# Editing an antibody against ribosomal protein bL21

The target is bL21, a protein of the large ribosomal subunit, from a Chloroflexota bacterium. Its site combines strands with loops, and mixes acidic side chains with hydrophobic ones.

Target sequence: MGYAVFATGGKQYRVSPGDVIEVDRLDAEASGSMTFADVLLVSDEDGVHVGQPTVDGASVEASVLEHVRGRKIRIFTYRASKRRRRRMGHRQELTRVRIDSISAQPA

Starting antibody Fv: VH: EVQLVESGGGLVQPGGSLRLSCAASGFDLSEYNMNWVRQAPGKGLEWVANITKDGSVLYYVDSVRGRFTISRDNAKNSLYLQMNSLRAEDTAVYYCARSAASDDDDDNAAFDYWGQGTLVTVSS VL: DIQMTQSPSTLSASVGDRVTITCRASQSIGNNLAWYQQKPRKAPKLLIYKASNLESGVPSRFSGSGSGTEFTLTISSLQPDDFATYYCQQYRVIPFTFGGGTKVEIK

Folding the sequences together gives this model.
Amino acid sequence: MGYAVFATGGKQYRVSPGDVIEVDRLDAEASGSMTFADVLLVSDEDGVHVGQPTVDGASVEASVLEHVRGRKIRIFTYRASKRRRRRMGHRQELTRVRIDSISAQPA
Amino acid sequence: EVQLVESGGGLVQPGGSLRLSCAASGFDLSEYNMNWVRQAPGKGLEWVANITKDGSVLYYVDSVRGRFTISRDNAKNSLYLQMNSLRAEDTAVYYCARSAASDDDDDNAAFDYWGQGTLVTVSS
Amino acid sequence: DIQMTQSPSTLSASVGDRVTITCRASQSIGNNLAWYQQKPRKAPKLLIYKASNLESGVPSRFSGSGSGTEFTLTISSLQPDDFATYYCQQYRVIPFTFGGGTKVEIK
């Protein structure tokens, strides 16, 4: 069972199939699927494939488990609350995803 | 000013492949989420795929997942749809469409500009 | 997936008529609804976003209302240029989905 490192939302995630991670809020509904395309590294039976900056043809498939609000962030808020501003300024919005598969197939 | 021009459509047999292109002008493609939408002859609109502006997340309608690949080349200001294992039900006019800009980077948006479309016909 | 049910599928009207088209979502989409106009062999054109906001350059006889699950597009006085097919679309969550369309025909 291999692993991959992918980037999204300015953050990097090391994952293996079956992992559950929290990423910045994604637009798919629960049970919906997405593909993470910015794969920086893949490790499989054939070895470690390091991207320059990404591994061509690599992708990570994932499914939404739920959307959650993260921990409160103690920050100075410079504006009166708006629905969007309150989501950004008071709590980080996150999506829990299950990693379904890692692909290193050519495009 | 803003313009999207699709190309690459044509006649292809079932199981075949086509690559669609969408050339953008009048705006920087890298600042927008982009979509493909299709319309079968005489039918309604169906969203097909979306790519985030940084290219890091790809979304597909279930009927094309595993067969179609959305991609972007910001240096060429272009969007692509690689279509493999084509089926008769993929026959449609394919549009590229720009998601409108938003002050909030977590909001989805309506499609404010569309190309004129390119026809894909999948037939024996 | 959020299903969008649009009614009527076809309507016949005369110039000057008030026309109302409805769109129902299978679950709440807040105000994340767009209306598009499409003429034969042309691409769709955005009319309304966020359920009620008129896109720049769209005549003021077009208006949208609704939130949650029930939405309407109204043309206050139908003009010859308005004979077209109209689609609603939710963009709350992926997959984005369209209504089945309403063809507005000259009587």

The prefixes H: and L: mark the antibody's heavy and light chains, and unprefixed residues belong to the target. Numbering runs sequentially along each chain. All structures and binding effects here are computed predictions, not measurements.

## H:Asp107Glu

Statement: H:Asp107Glu would impair recognition of the target. True?

Prediction: Not true; modelled recognition stays about steady. This CDR-H3 edit lengthens the side chain while keeping its negative charge, and neither version makes a lasting target contact. The starting design remains our reference.

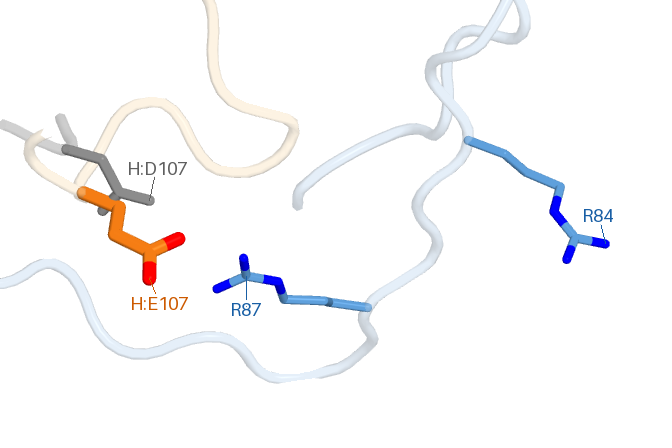
H:Asp107Glu, with the old side chain in gray, the new one in orange, and target Arg84 and Arg87 in blue. Here and below, any dashes link polar atoms that lie close in one sampled model; the text goes by what most predictions agree on, which may be fewer bonds.

## L:Ile94Met

True or false: L:Ile94Met strengthens predicted binding.

Prediction: False; it is essentially unchanged. In CDR-L3, both residues rest against Asp27 and share a backbone hydrogen bond with it. Methionine adds a backbone bond to Glu29, but brings no clear benefit and is not kept.

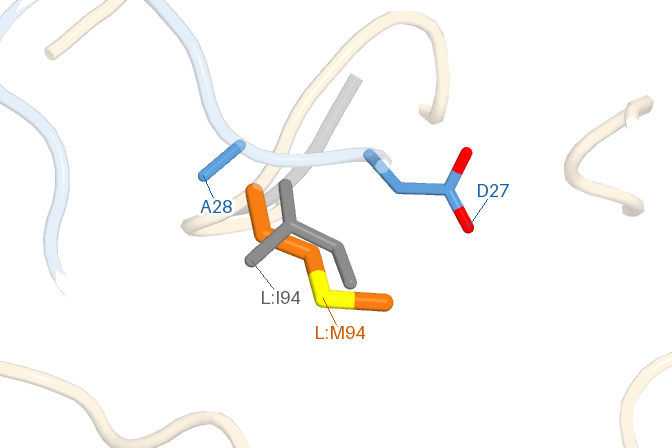
L:Ile94Met beside target Asp27 and Ala28.

## H:Asn33Tyr

Does H:Asn33Tyr confer improved recognition?

Prediction: No, computed recognition worsens. Asparagine in CDR-H1 has no stable partner, whereas tyrosine lies against Asp27 and hydrogen-bonds to it. But the antibody shifts: despite new contacts with Ala28 and Ala30, H:Tyr59 lets go of Asp27 and Ala28, and L:Val93 leaves Glu29. The rearrangement may cost more than the new bond earns, and asparagine stays.

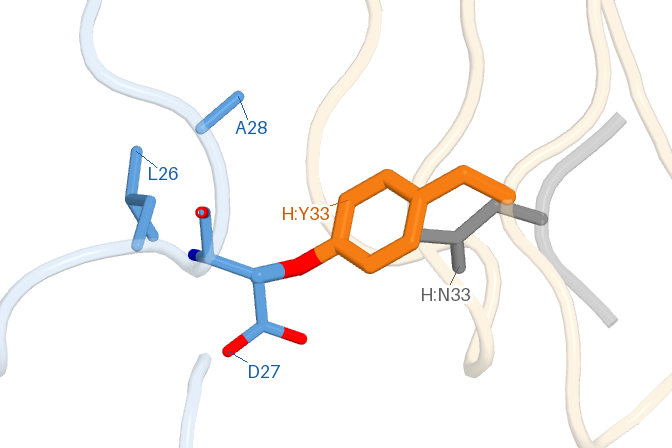
H:Asn33Tyr with target Leu26, Asp27 and Ala28.

## H:Ser56Tyr

Statement: H:Ser56Tyr would impair recognition. True?

Prediction: True, and the expected loss is large. This CDR-H2 serine hydrogen-bonds to Thr8, nestles against Thr8 and Asp38, and pairs its backbone with that of Ala37. With tyrosine, the antibody cannot be placed reliably, so we can only infer that the ring is too bulky. The edit is dropped.

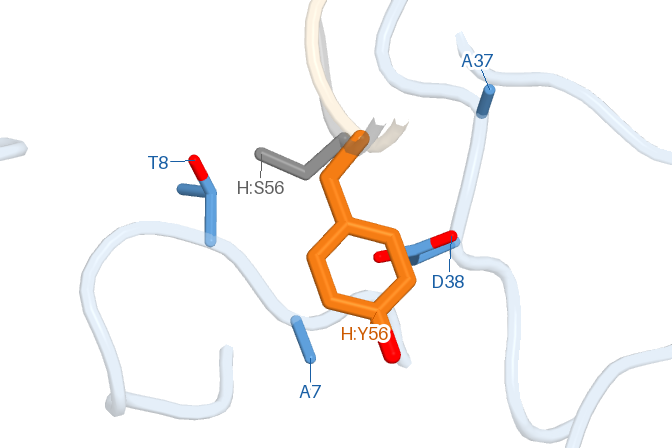
H:Ser56Tyr laid onto the earlier design's pose, with target Ala7, Thr8, Ala37 and Asp38.

## L:Arg92Thr + L:Val93Ala

True or false: L:Arg92Thr + L:Val93Ala strengthens modelled binding.

Prediction: False; it gets weaker. In CDR-L3, threonine grazes Asp27 where arginine has no lasting contact, and alanine touches Glu29 as valine does. The smaller alanine may offer less packing surface, but this design cannot tell us which edit is responsible. Neither is kept.

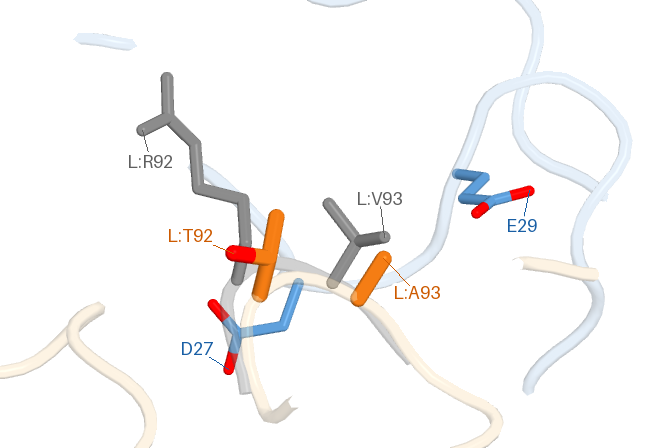
L:Arg92Thr + L:Val93Ala with target Asp27 and Glu29.

## H:Asp104Trp

Does H:Asp104Trp improve recognition?

Prediction: No; computed recognition is about the same. Neither aspartate nor tryptophan settles against the target from this CDR-H3 position. A large ring presumably needs a surface to cover before it can help, and aspartate stays.

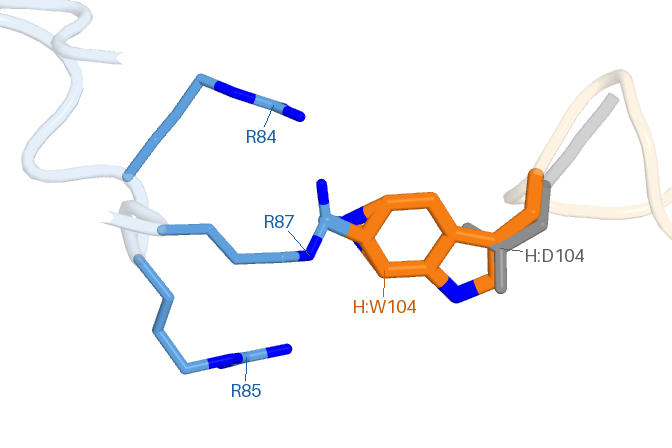
H:Asp104Trp with target Arg84, Arg85 and Arg87.

## H:Ser56Asn

Statement: H:Ser56Asn would impair recognition. True?

Prediction: True, modelled recognition suffers severely. Serine's arrangement with Thr8, Ala37 and Asp38 gives way to a complex too uncertain to interpret. Asparagine can also form hydrogen bonds, so polarity alone seems insufficient; serine's size and hydroxyl geometry probably matter. We keep serine.

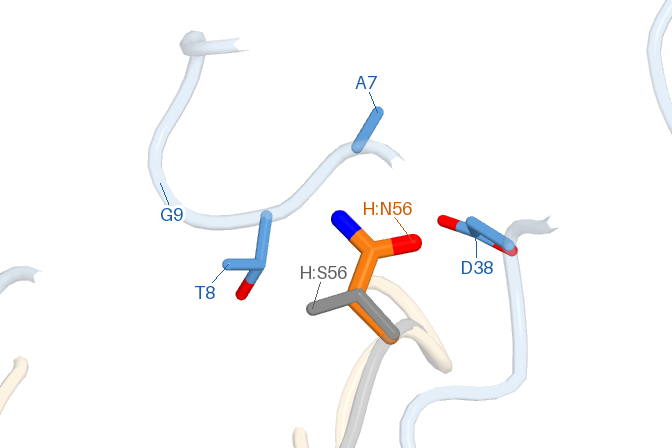
H:Ser56Asn laid onto the earlier design's pose, with target Ala7, Thr8, Gly9 and Asp38.

## L:Arg92Lys

True or false: L:Arg92Lys strengthens predicted binding.

Prediction: True, it improves. The edit keeps the positive charge in CDR-L3 while exchanging a broad guanidinium group for a compact amine. Neither residue holds a target contact, so the contacts do not explain the gain. This becomes the best design so far.

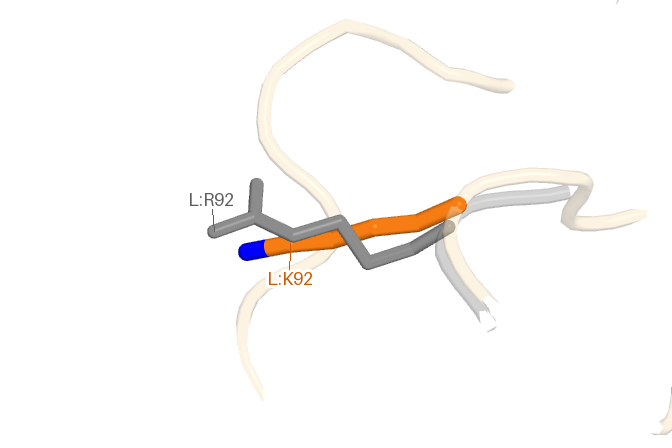
L:Arg92Lys, with no target residue close enough to be drawn.

## H:Tyr59Phe

Does H:Tyr59Phe confer improved recognition?

Prediction: Yes, computed recognition improves. Removing the hydroxyl costs this CDR-H2 residue its hydrogen bond to the Asp27 backbone, but the ring keeps Ala28 and Met34 and now reaches Ala30, all nonpolar partners.

The antibody also shifts. H:Asn33 and H:Asn108 gain hydrogen bonds to the backbones of Asp27 and Glu29 respectively, and L:Lys92 forms a salt bridge with Glu29. L:Asp1 loses both a hydrogen bond and a like-charge encounter with Glu29, while L:Ile94 loses its backbone bond to Asp27. The benefit may come from this resettling as much as from the ring itself. We carry the edit forward with L:Arg92Lys.

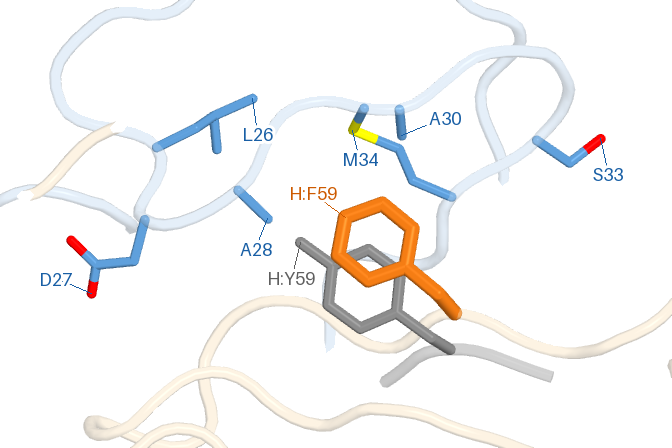
H:Tyr59Phe among target Leu26, Asp27, Ala28, Ala30, Ser33 and Met34.

## H:Phe59Trp

Statement: H:Phe59Trp would impair recognition. True?

Prediction: True, by a wide margin in the model. Tryptophan retains Ala30 and Met34, gives up Ala28, and reaches Leu26, Ser33 and Val64. L:Ile94 picks up Ala28, but H:Asn33 loses its bond to the Asp27 backbone. The larger ring touches more of the target yet probably disturbs the surrounding fit. Phenylalanine stays.

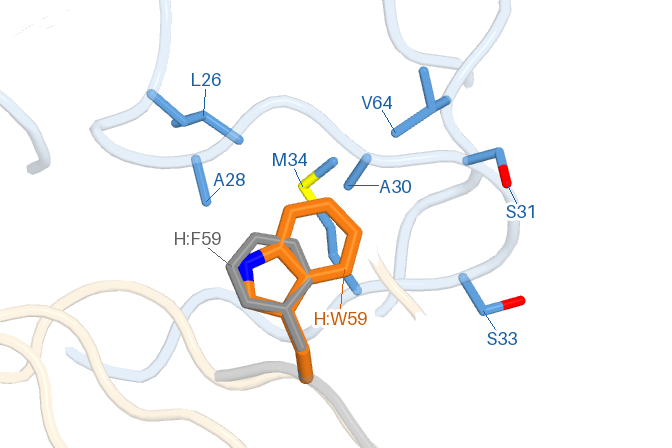
H:Phe59Trp among target Leu26, Ala28, Ala30, Ser33, Met34 and Val64.

## H:Ser56Asn in the updated antibody

True or false: with L:Lys92 and H:Phe59 in place, H:Ser56Asn strengthens predicted binding.

Prediction: False; it is far weaker than in the best design so far. Serine still engages Thr8, Ala37 and Asp38, and asparagine again yields no trustworthy placement. The shift has apparently made this position no more tolerant, and the edit is dropped.

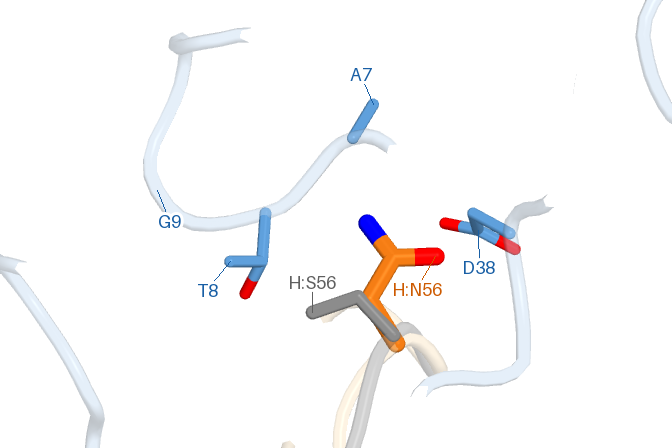
H:Ser56Asn overlaid on the earlier design's pose, beside target Ala7, Thr8, Gly9 and Asp38.

## H:Asp103Tyr

Does H:Asp103Tyr improve recognition?

Prediction: No; modelled recognition is essentially unaffected. This CDR-H3 aspartate only brushes Arg86, and tyrosine finds no regular partner. Despite the opposite charges, that glancing contact seems to contribute little. The edit is not kept.

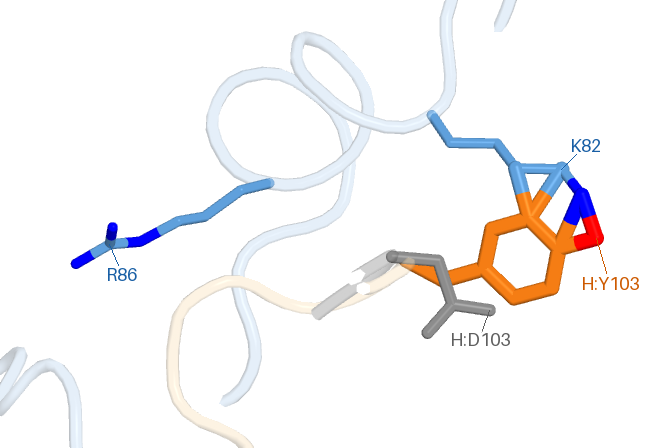
H:Asp103Tyr with target Lys82 and Arg86.

## H:Ala101Leu + L:Val93Leu

Statement: H:Ala101Leu + L:Val93Leu would impair recognition. True?

Prediction: Not true; recognition is expected to improve. In CDR-H3, neither H:Ala101 nor H:Leu101 maintains a target contact. In CDR-L3, L:Leu93 keeps valine's packing against Glu29 and Ala30 but leaves Ser31. Elsewhere, H:Asp107 gains a salt bridge with Arg69. Better light-chain packing or a repositioned CDR-H3 could explain the gain, so neither edit gets sole credit. Both join the best design so far.

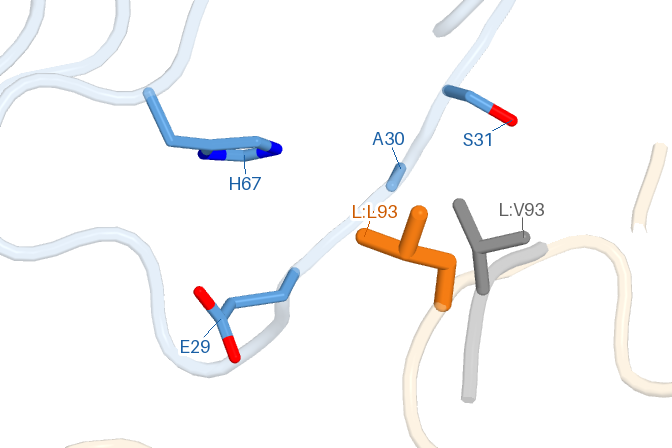
L:Val93Leu with target Glu29, Ala30, Ser31 and His67.

## H:Asn108Ser

True or false: H:Asn108Ser strengthens computed binding.

Prediction: False; it weakens. The CDR-H3 asparagine lies against Glu29 and hydrogen-bonds to its backbone. Serine instead touches Ala28 and makes a backbone bond with Asp27. Among the accompanying changes, H:Asp105 gains a hydrogen bond to Arg25, H:Asn33 switches from the backbone of Asp27 to its side chain, and H:Phe59 loses Ala28. The longer amide may hold this target loop in a better arrangement, and it stays.

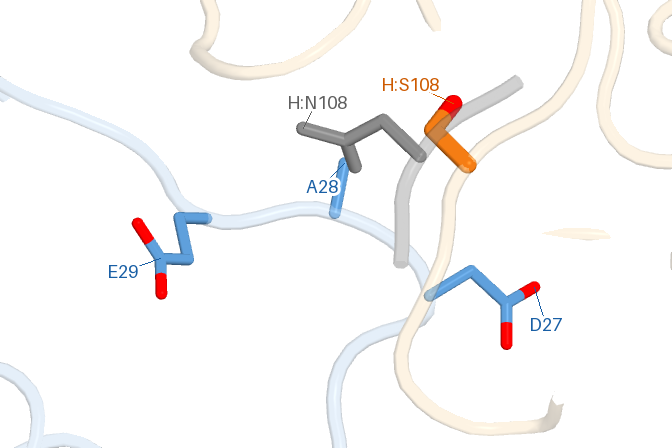
H:Asn108Ser beside target Asp27, Ala28 and Glu29.

## H:Val57Leu + H:Asp103Tyr

Does H:Val57Leu + H:Asp103Tyr confer improved recognition?

Prediction: No, modelled recognition worsens. In CDR-H2, leucine keeps valine's contacts with Met34 and Phe36 and adds Leu26. Neither H:Asp103 nor H:Tyr103 engages the target, but the salt bridge from H:Asp107 to Arg69 disappears. Since H:Asp103Tyr alone changes little, suspicion falls on leucine's bulk, although that comparison predates the salt bridge. Neither edit is kept.

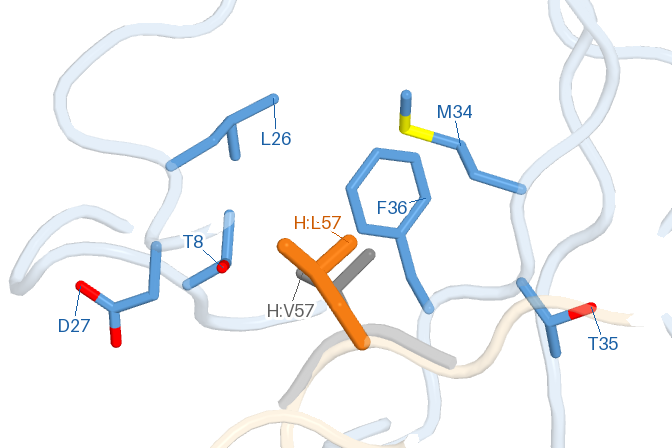
H:Val57Leu with target Thr8, Leu26, Met34 and Phe36.

## H:Ser56Tyr in the updated antibody

Statement: H:Ser56Tyr would impair recognition by the best design so far. True?

Prediction: True, computed recognition falls sharply. Serine's contacts with Thr8, Ala37 and Asp38 persist through the accepted edits, while tyrosine again leaves the antibody without a dependable position. Crowding remains a plausible cause, and serine stays.

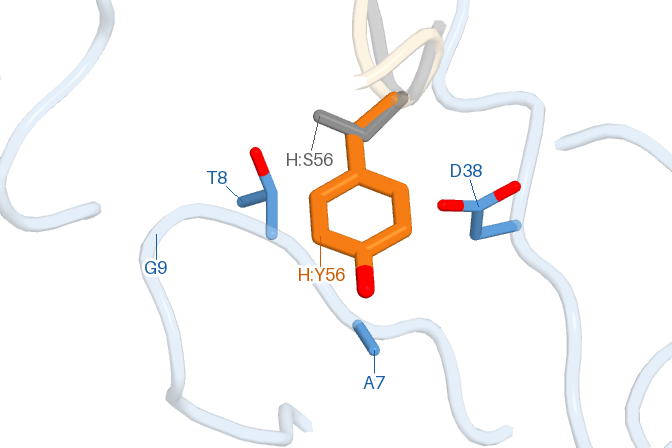
H:Ser56Tyr overlaid on the earlier design's pose, beside target Ala7, Thr8, Gly9 and Asp38.

## H:Tyr59Phe + H:Ala101Leu + L:Arg92Lys + L:Val93Leu

These edits make up the best design overall. It is predicted to bind far better than the start, with a confidently modelled interface.

Final sequence: VH: EVQLVESGGGLVQPGGSLRLSCAASGFDLSEYNMNWVRQAPGKGLEWVANITKDGSVLFYVDSVRGRFTISRDNAKNSLYLQMNSLRAEDTAVYYCARSALSDDDDDNAAFDYWGQGTLVTVSS VL: DIQMTQSPSTLSASVGDRVTITCRASQSIGNNLAWYQQKPRKAPKLLIYKASNLESGVPSRFSGSGSGTEFTLTISSLQPDDFATYYCQQYKLIPFTFGGGTKVEIK

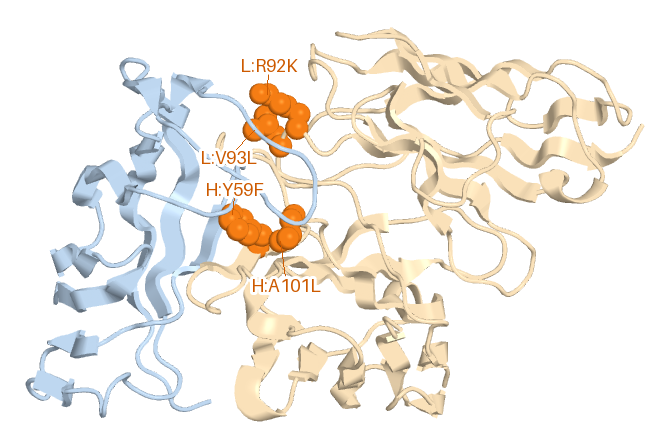
The whole final complex, with the target pale blue, the antibody pale orange, and side chains that differ from the start as orange spheres.

## What does this target want from a binder?

The predictions favor a closely fitted CDR-H2: small H:Ser56 bonding to Thr8 and Ala37, compact hydrophobic H:Val57 against Met34 and Phe36, and the H:Leu58 backbone paired with Thr35. The plain aromatic ring of H:Phe59 covers Ala28, Ala30 and Met34.

Along the target's acidic loop, they favor the amides of H:Asn33 and H:Asn108 for bonding to the backbone, with aliphatic L:Leu93 and L:Ile94 packing alongside. L:Lys92 is preferred to arginine for unclear reasons, and L:Leu93 is supported only together with H:Leu101.

They argue against larger residues at H:Ser56, tryptophan at H:Phe59, tyrosine at H:Asn33 and serine at H:Asn108. Aromatic replacements for H:Asp103 or H:Asp104 offer no predicted gain. At this site, preserving the fit appears to matter more than adding contacts.